# Mutating a minibinder against an ArsR/SmtB family transcription factor

The target was a metalloregulator ArsR/SmtB family transcription factor from a Patescibacteria bacterium, and the binder was a 90-residue minibinder.

Target sequence: MNRGRILELQCKALGNAKRLNILIHLKDGSMESVSEIAQIISLRIKPTSKHLQKLEAAYLLERRKRGLHVYYHLPLKRPAVLKAVLKTLN

Starting binder: GRRSDSVRAQVRLLIDALARVIRPIVEEDYREKLARAGGNEASRRRLRREVRRLFRRLVRIVDSRLRNALVDIRRARRERRRRRRRRRDQ

The two are predicted to dock like this:
Amino acid sequence: MNRGRILELQCKALGNAKRLNILIHLKDGSMESVSEIAQIISLRIKPTSKHLQKLEAAYLLERRKRGLHVYYHLPLKRPAVLKAVLKTLN
Amino acid sequence: GRRSDSVRAQVRLLIDALARVIRPIVEEDYREKLARAGGNEASRRRLRREVRRLFRRLVRIVDSRLRNALVDIRRARRERRRRRRRRRDQ
């Protein structure tokens, strides 16, 4: 996938209040399950999972398995647009 | 009002920050594609136009979607603070 397509996905994924709140919450390096994130953004599990999938597809979020549990966290190497958003919205 | 001005200022700061990050990525992508396309003048003009269109589209996405998202985030934060104050006073 070329850089223009990735940037477009990222710009679209960043354009949602719930998704921005997820990213802001995870800024400190937290790893959270779908249910924990759902509580943070006040949504049910299914719509929360859809937001997480959009963030993951845009390389703004990563999934990690620990045993049978799945957790989400920000990428170790943060994309430039993610860094800019988190710095500006501090 | 003053509230509206603060949101506009934050949106402008974020759009500017994202544009500063997006521009060099799009420009580098252009240089790589130009190198692969060779020296054909028509191909160079076409690629330049495509890059300009991509950059404008990304800026439009950021402008429209983040403006709406930031309004919603600010409203949600105000409501959350009011609810926490009421609970504390009880």

The site combined the target's N-terminal region, from Arg3 to about Leu20, with a C-terminal stretch from Ala80 to Leu89. Binder helix 1 lay against target Arg3, Leu7 and the C-terminal stretch, while helix 2 ran from target Leu7 past Cys11 and Gly15 to Leu20 and Leu89. All structures and outcomes here are computed predictions, and none came from an assay.

Each mutant was made from the best design so far, called the parent, and compared with it.

## N40D

N40D was predicted to be a neutral change. Position 40 sat in a binder loop, where neither Asn nor Asp made steady contact with the target, so the new charge had no evident partner. The parent was kept.

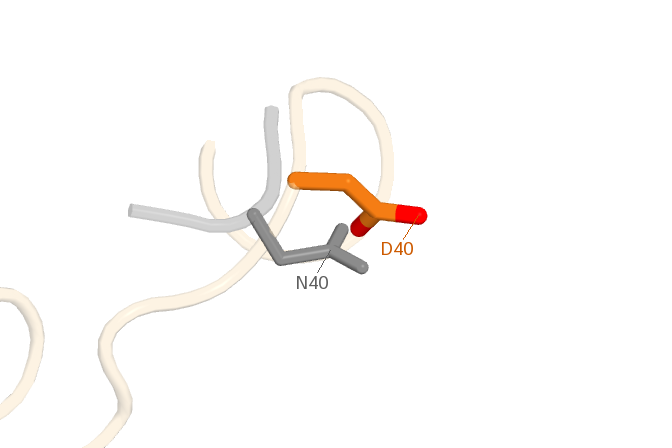
N40D, with the old binder laid onto the new pose, the old side chain gray and the new one orange; target residues, blue in these close-ups, are too distant to be drawn here. Here and below, any dashes link polar atoms that lie close in one sampled model; the discussion ignores those that don't recur across predictions.

## I73V

The I73V form was predicted to grip the target about as tightly as the parent. On helix 2, Val73 rested against target Ala17 and Leu20 just as Ile73 had, suggesting that the extra carbon of Ile contributed little. The mutation was not adopted.

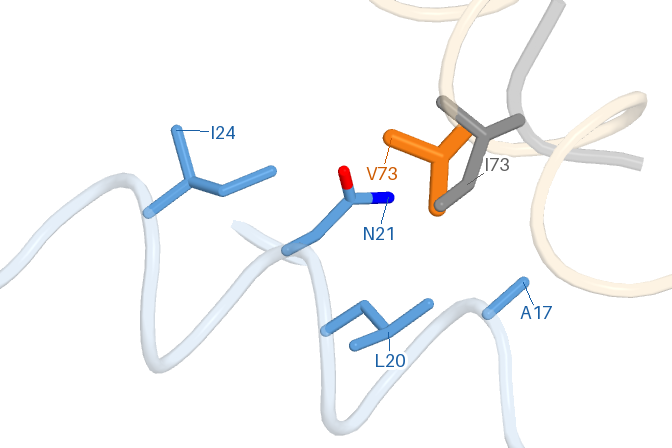
I73V beside target Ala17, Leu20, Asn21 and Ile24.

## L13R/A17L/R23D

Predicted binding dropped sharply with L13R/A17L/R23D, and the mutant could not be placed reliably on the target. In the parent's helix 1, Leu13 had grazed target Thr88, Ala17 had grazed target Ala84 and Thr88, and Arg23 had no steady contact. New charge near a largely nonpolar surface might have hurt, but the three effects could not be separated. The parent stayed.

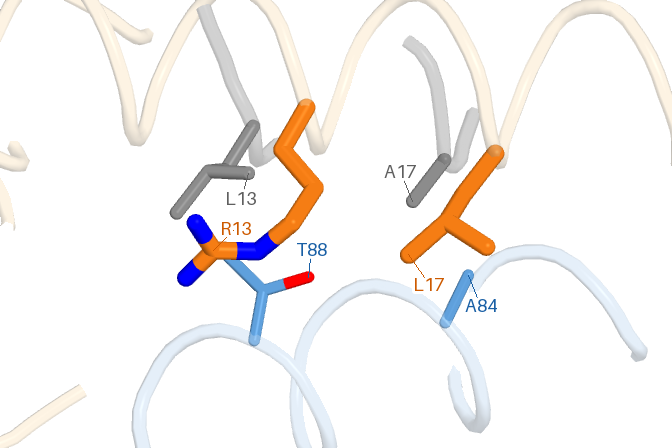
A17L and L13R near target Ala84 and Thr88.

## Q10L

Q10L probably left binding unchanged, according to the prediction. Leu10 on helix 1 lay against target Leu89, as Gln10 had, while binder Glu28 lost its packing with target Arg3. A more hydrophobic partner for Leu89 brought no evident gain and was not kept.

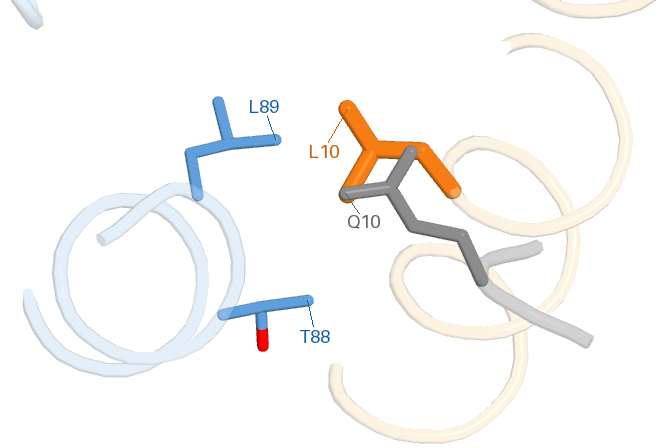
Q10L beside target Thr88 and Leu89.

## A17I/R65E

The A17I/R65E form was expected to hold the target far less tightly, and it had no dependable pose. Binder Arg65 on helix 2 had lain against target Lys12 and Gly15. Glu might seem a natural partner for a lysine, but it has less reach than Arg, and the branched Ile17 may have fitted poorly by target Ala84. Either could have been responsible, and both were discarded.

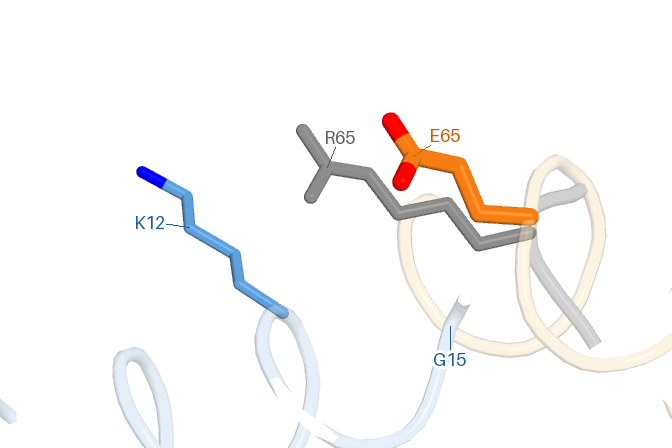
R65E near target Lys12 and Gly15.

## L13F/L54K/L66A

With L13F/L54K/L66A, predicted binding fell. Binder Phe13 and Lys54 only skimmed target Thr88 and Gly4, respectively, like the leucines they replaced. Ala66, however, lost the contact that Leu66 had made from helix 2 to target Leu14. The salt bridge from binder Glu32 to target Arg3 also went. Lost hydrophobic packing was a plausible cause, though untested alone, and the parent remained.

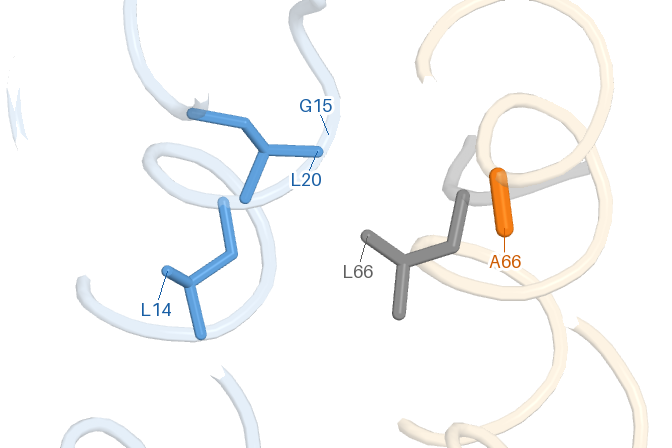
L66A near target Leu14, Gly15 and Leu20.

## L18F/D72L

L18F/D72L was predicted to be a much worse binder. Phe18 on helix 1 kept Leu18's contacts with target Val81 and Val85 and also reached target Cys11 and Leu14. Leu72 on helix 2 settled against target Ala17, which Asp72 had only brushed. These added contacts did not explain the decline, although the ring may have crowded the middle of the interface. The pair was dropped.

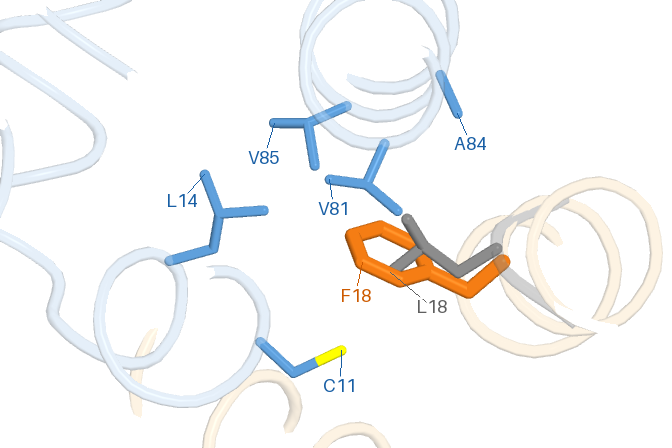
L18F among target Cys11, Leu14, Val81, Ala84 and Val85.

## L58A/R65Q/R77K

The L58A/R65Q/R77K form had a weaker predicted grip. On helix 2, Leu58 had covered target Leu7, Glu8 and Cys11, whereas Ala58 reached only Leu7. Binder Gln65 kept target Gly15 but lost Lys12, and binder Lys77 gained just a glancing contact with target Asn90. The shorter side chains at 58 and 65 probably left the target's N-terminal helix less well covered. The parent was retained.

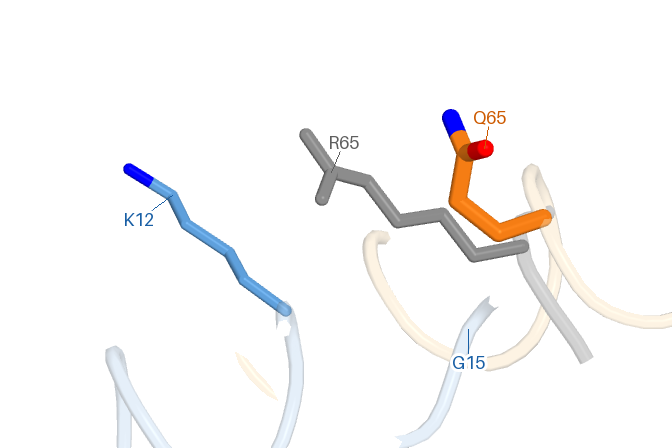
R65Q beside target Lys12 and Gly15.

## A17L/L66I/I73V

Predicted binding rose with A17L/L66I/I73V. Binder Leu17 pressed against target Ala84, which the alanine had hardly reached. Binder Ile66 kept target Leu14 and added Cys11, while Val73 preserved its contacts with target Ala17 and Leu20. Elsewhere, binder Ile22 gained target Cys11 as Val62 lost it, and binder Asp29 and Ala69 met target Gly4 and Gly15, respectively.

Because I73V alone had been neutral, better nonpolar fit at 17, 66 or both was the likely reason. A17L had also appeared in a poor mutant, a reminder that a combination says little about any one member. This mutant became the parent.

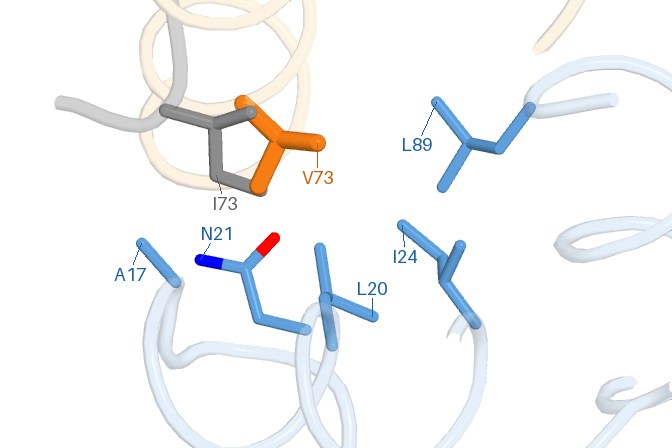
I73V near target Ala17, Leu20, Asn21, Ile24 and Leu89.

## R57K/I66S/V73L

R57K/I66S/V73L was predicted to bind far worse and yielded no trustworthy pose. All three helix 2 positions had been engaged: Arg57 in a salt bridge with target Glu8, Ile66 against target Cys11 and Leu14, and Val73 against target Ala17 and Leu20. A small, polar Ser on a hydrophobic patch was a natural suspect, but the other mutations could also have contributed. None was kept.

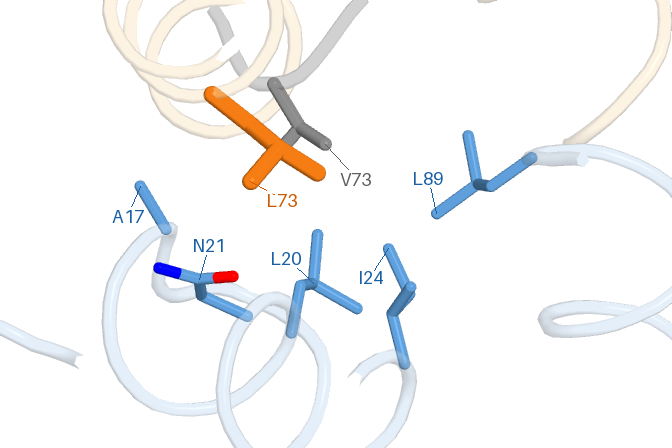
V73L near target Ala17, Leu20, Asn21, Ile24 and Leu89.

## E28Q/A69N

The E28Q/A69N form was modelled as gripping much less tightly. Gln28 on helix 1 still touched target Arg3 but lacked the charge for Glu28's salt bridge. On helix 2, Ala69 had nestled against target Gly15 and Asn16, whereas Asn69 met target Ala17 instead. Binder Asp29 also lost its hydrogen bond to the backbone of target Gly4. Lost charge pairing and added bulk by the target's loop were both plausible causes. The parent stood.

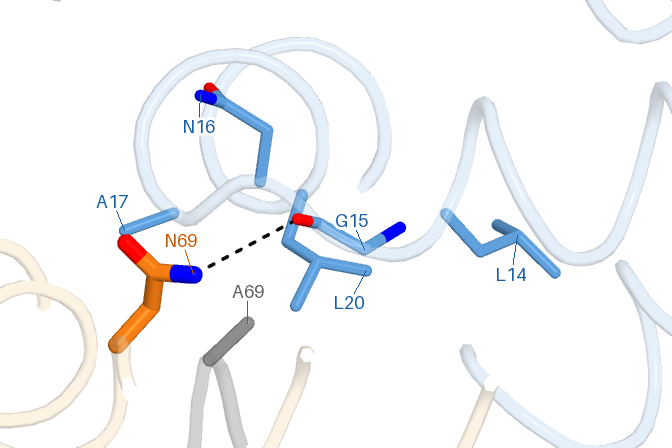
A69N near target Leu14, Gly15, Asn16, Ala17 and Leu20.

## I66L/R74E

Given I66L/R74E, expected binding dropped steeply. Restoring binder Leu66 kept target Leu14 but traded Cys11 for Gly15, and binder Ile22 also lost Cys11. Arg74 on helix 2 had hydrogen-bonded to the backbone of target Thr88 and lain against Leu89, while Glu74 scarcely reached Leu89. A carboxylate cannot normally donate that bond, so both mutations may have cost something. Neither was carried forward.

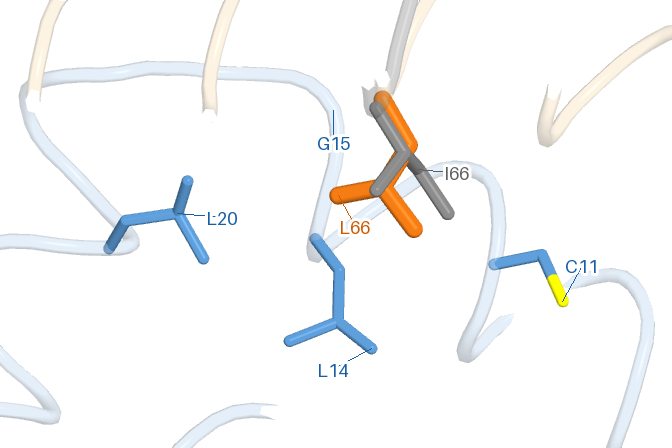
I66L near target Cys11, Leu14, Gly15 and Leu20.

## L58M/R65H

The prediction for L58M/R65H was a far worse binder. Binder Met58 touched target Leu7, Glu8 and Cys11, as Leu58 had. Binder Arg65 had packed against target Lys12 and hydrogen-bonded to its backbone, but His65 merely brushed target Gly15. The Glu32 salt bridge to target Arg3 disappeared too. Arginine's reach may have been worth its closeness to the like charge of target Arg19, though Met58 could not be cleared. The parent was kept.

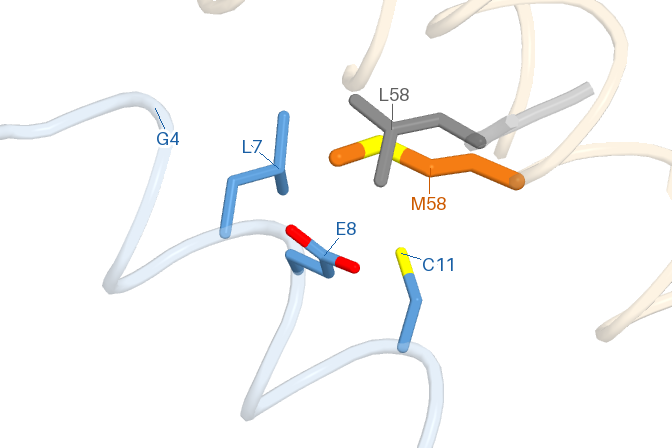
L58M beside target Gly4, Leu7, Glu8 and Cys11.

## V21Y/E32D/L54I

The V21Y/E32D/L54I form had a much looser predicted hold. On helix 1, Tyr21 kept target Ala80 but lost Val81, and the shorter Asp32 no longer reached target Arg3. Binder Ile54 touched target Gly4 as Leu54 had, while binder Leu18 lost target Val85. The ring may have been too bulky, and keeping a negative charge did not preserve the salt bridge. The mutant was set aside.

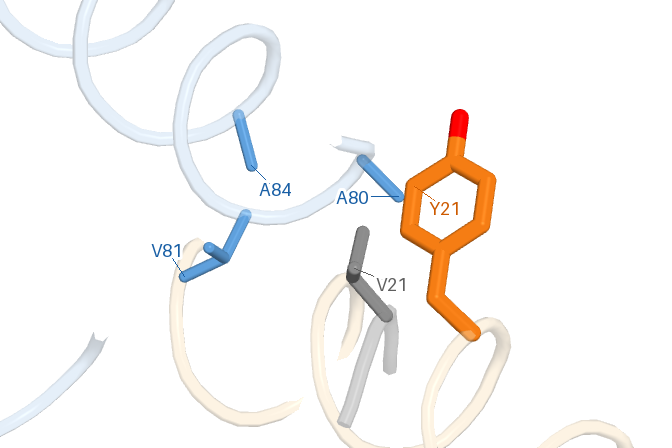
V21Y near target Ala80, Val81 and Ala84.

## L18A/E32K/L58W

Computed binding fell heavily with L18A/E32K/L58W, and no reliable pose emerged. Each mutation had a possible cost. Binder Ala18 removed bulk facing target Val81 and Val85, Lys32 put a positive charge opposite target Arg3, and Trp58 brought a large ring to where Leu58 had fitted against target Leu7, Glu8 and Cys11. The parent stayed.

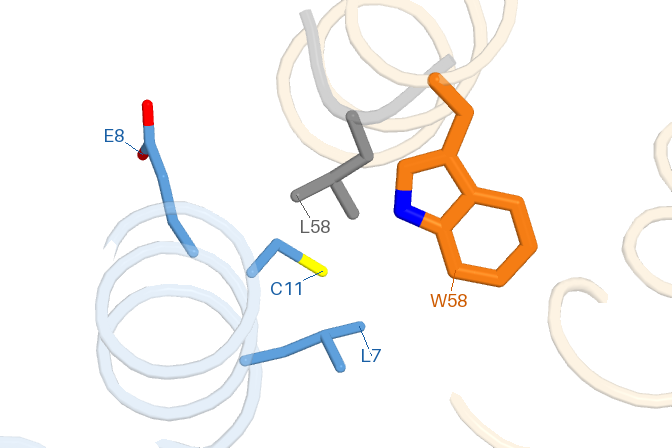
L58W near target Leu7, Glu8 and Cys11, with the mutant laid onto the parent's pose.

## K33R

K33R was predicted to make a better binder. Lys33 on helix 1 had only grazed target Asn2, and Arg33 made no steady target contact. The gain belonged to this single mutation, but the contacts did not account for it. The mutant became the parent.

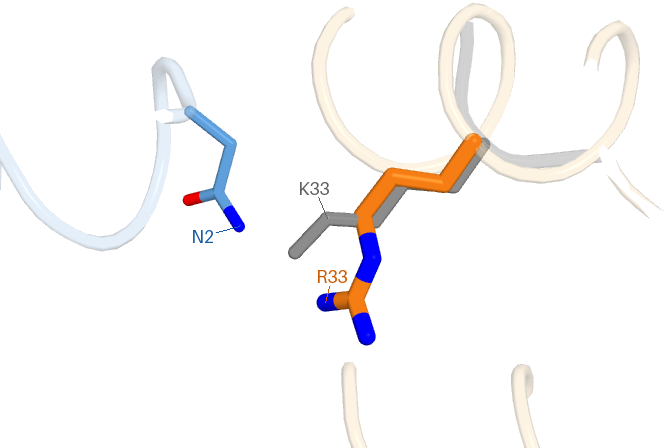
K33R near target Asn2.

## L17F/I25A/L70E

The L17F/I25A/L70E form was expected to grip far more weakly and could not be positioned with confidence. Binder Leu17 had rested on target Ala84, Ile25 on target Leu7, and Leu70 on target Leu20 and Leu89. Placing a charge against those last leucines seemed especially unfavorable, although enlarging 17 or trimming 25 might also have hurt. All three were discarded.

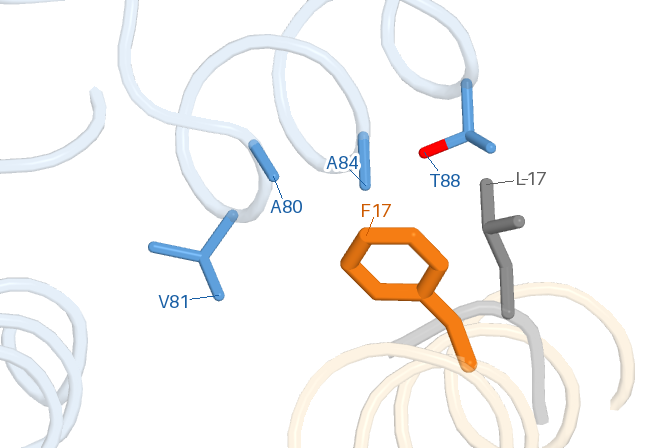
L17F near target Ala80, Val81, Ala84 and Thr88, with the mutant laid onto the parent's pose.

## V71L/D72I

With V71L/D72I, predicted binding increased. On helix 2, neither Val71 nor Leu71 steadily touched the target, but Ile72 packed against target Ala17, which Asp72 had only skimmed. A nonpolar partner plausibly suited that alanine, and Leu71 may have favored the helix. Leu72 had made the same contact in a much worse mutant, perhaps masked by L18F, so the contact alone guaranteed nothing. Both mutations were carried forward.

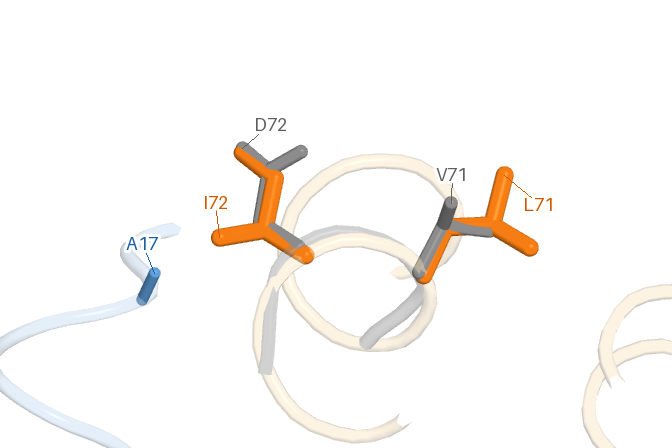
D72I and V71L near target Ala17.

## I25T/L70F

I25T/L70F was predicted to make little difference. Binder Thr25 kept Ile25's contacts with target Arg3 and Leu7. Binder Phe70 kept target Leu89 and exchanged Leu20 for Thr88. Binder Ala69 picked up target Leu20, but Arg74 lost its hydrogen bond to target Thr88 and its contact with Leu89. Gains and losses may have cancelled, and the parent was retained.

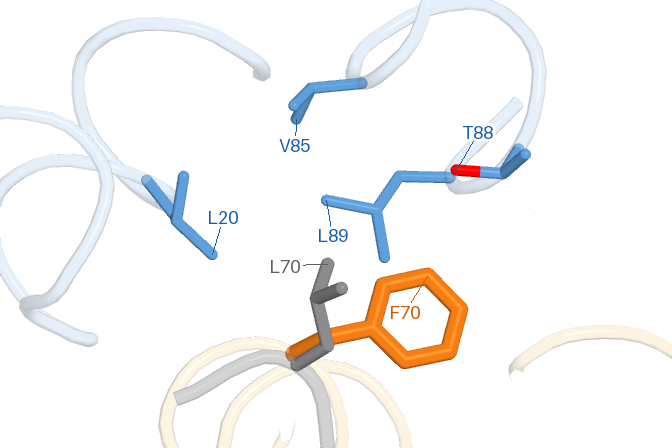
L70F near target Leu20, Val85, Thr88 and Leu89.

## The final design

The best design carried A17L/K33R/L66I/V71L/D72I/I73V. It was predicted to bind far better than the starting binder, with a confidently modelled interface.

Final binder: GRRSDSVRAQVRLLIDLLARVIRPIVEEDYRERLARAGGNEASRRRLRREVRRLFRRLVRIVDSRIRNALLIVRRARRERRRRRRRRRDQ

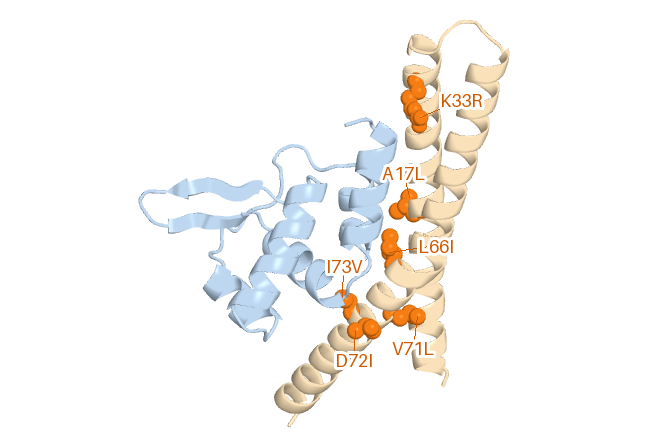
The final complex, with the target pale blue, the binder pale orange and the side chains that differ from the start as orange spheres.

## What this target wants from a binder

The predictions favored a core of medium-sized aliphatic side chains, though most evidence came from combined mutations. On binder helix 1, Leu14, Leu17, Leu18 and Val21 covered the target's C-terminal stretch. Binder Ile22, Leu58, Ile61 and Ile66 surrounded target Cys11. Further along helix 2, a small Ala69 fitted the target's Gly15 loop, Leu70 spanned target Leu20 and Leu89, and Ile72 and Val73 met target Ala17.

Around that core, the predictions favored polar side chains with enough reach: binder Glu28 and Glu32 toward target Arg3, Arg57 toward target Glu8, and Arg74 toward the backbone of target Thr88. Binder Asp29 and Arg77 added hydrogen bonds to the backbone of target Gly4 and Leu89, respectively. Arg was also preferred at binder position 33, for no visible reason.

Mutants fared worse in the predictions when they included aromatic rings at binder positions 17, 18, 21 or 58, small residues at 18, 58 or 66, Asn at 69, Glu at 70 or 74, or replacements for Arg65 or the glutamates facing target Arg3. Binder positions 10, 40 and 73 tolerated modest changes, as did Thr25 and Phe70 together. Overall, the predictions favored refining the nonpolar fit while keeping the salt bridges and backbone hydrogen bonds around it.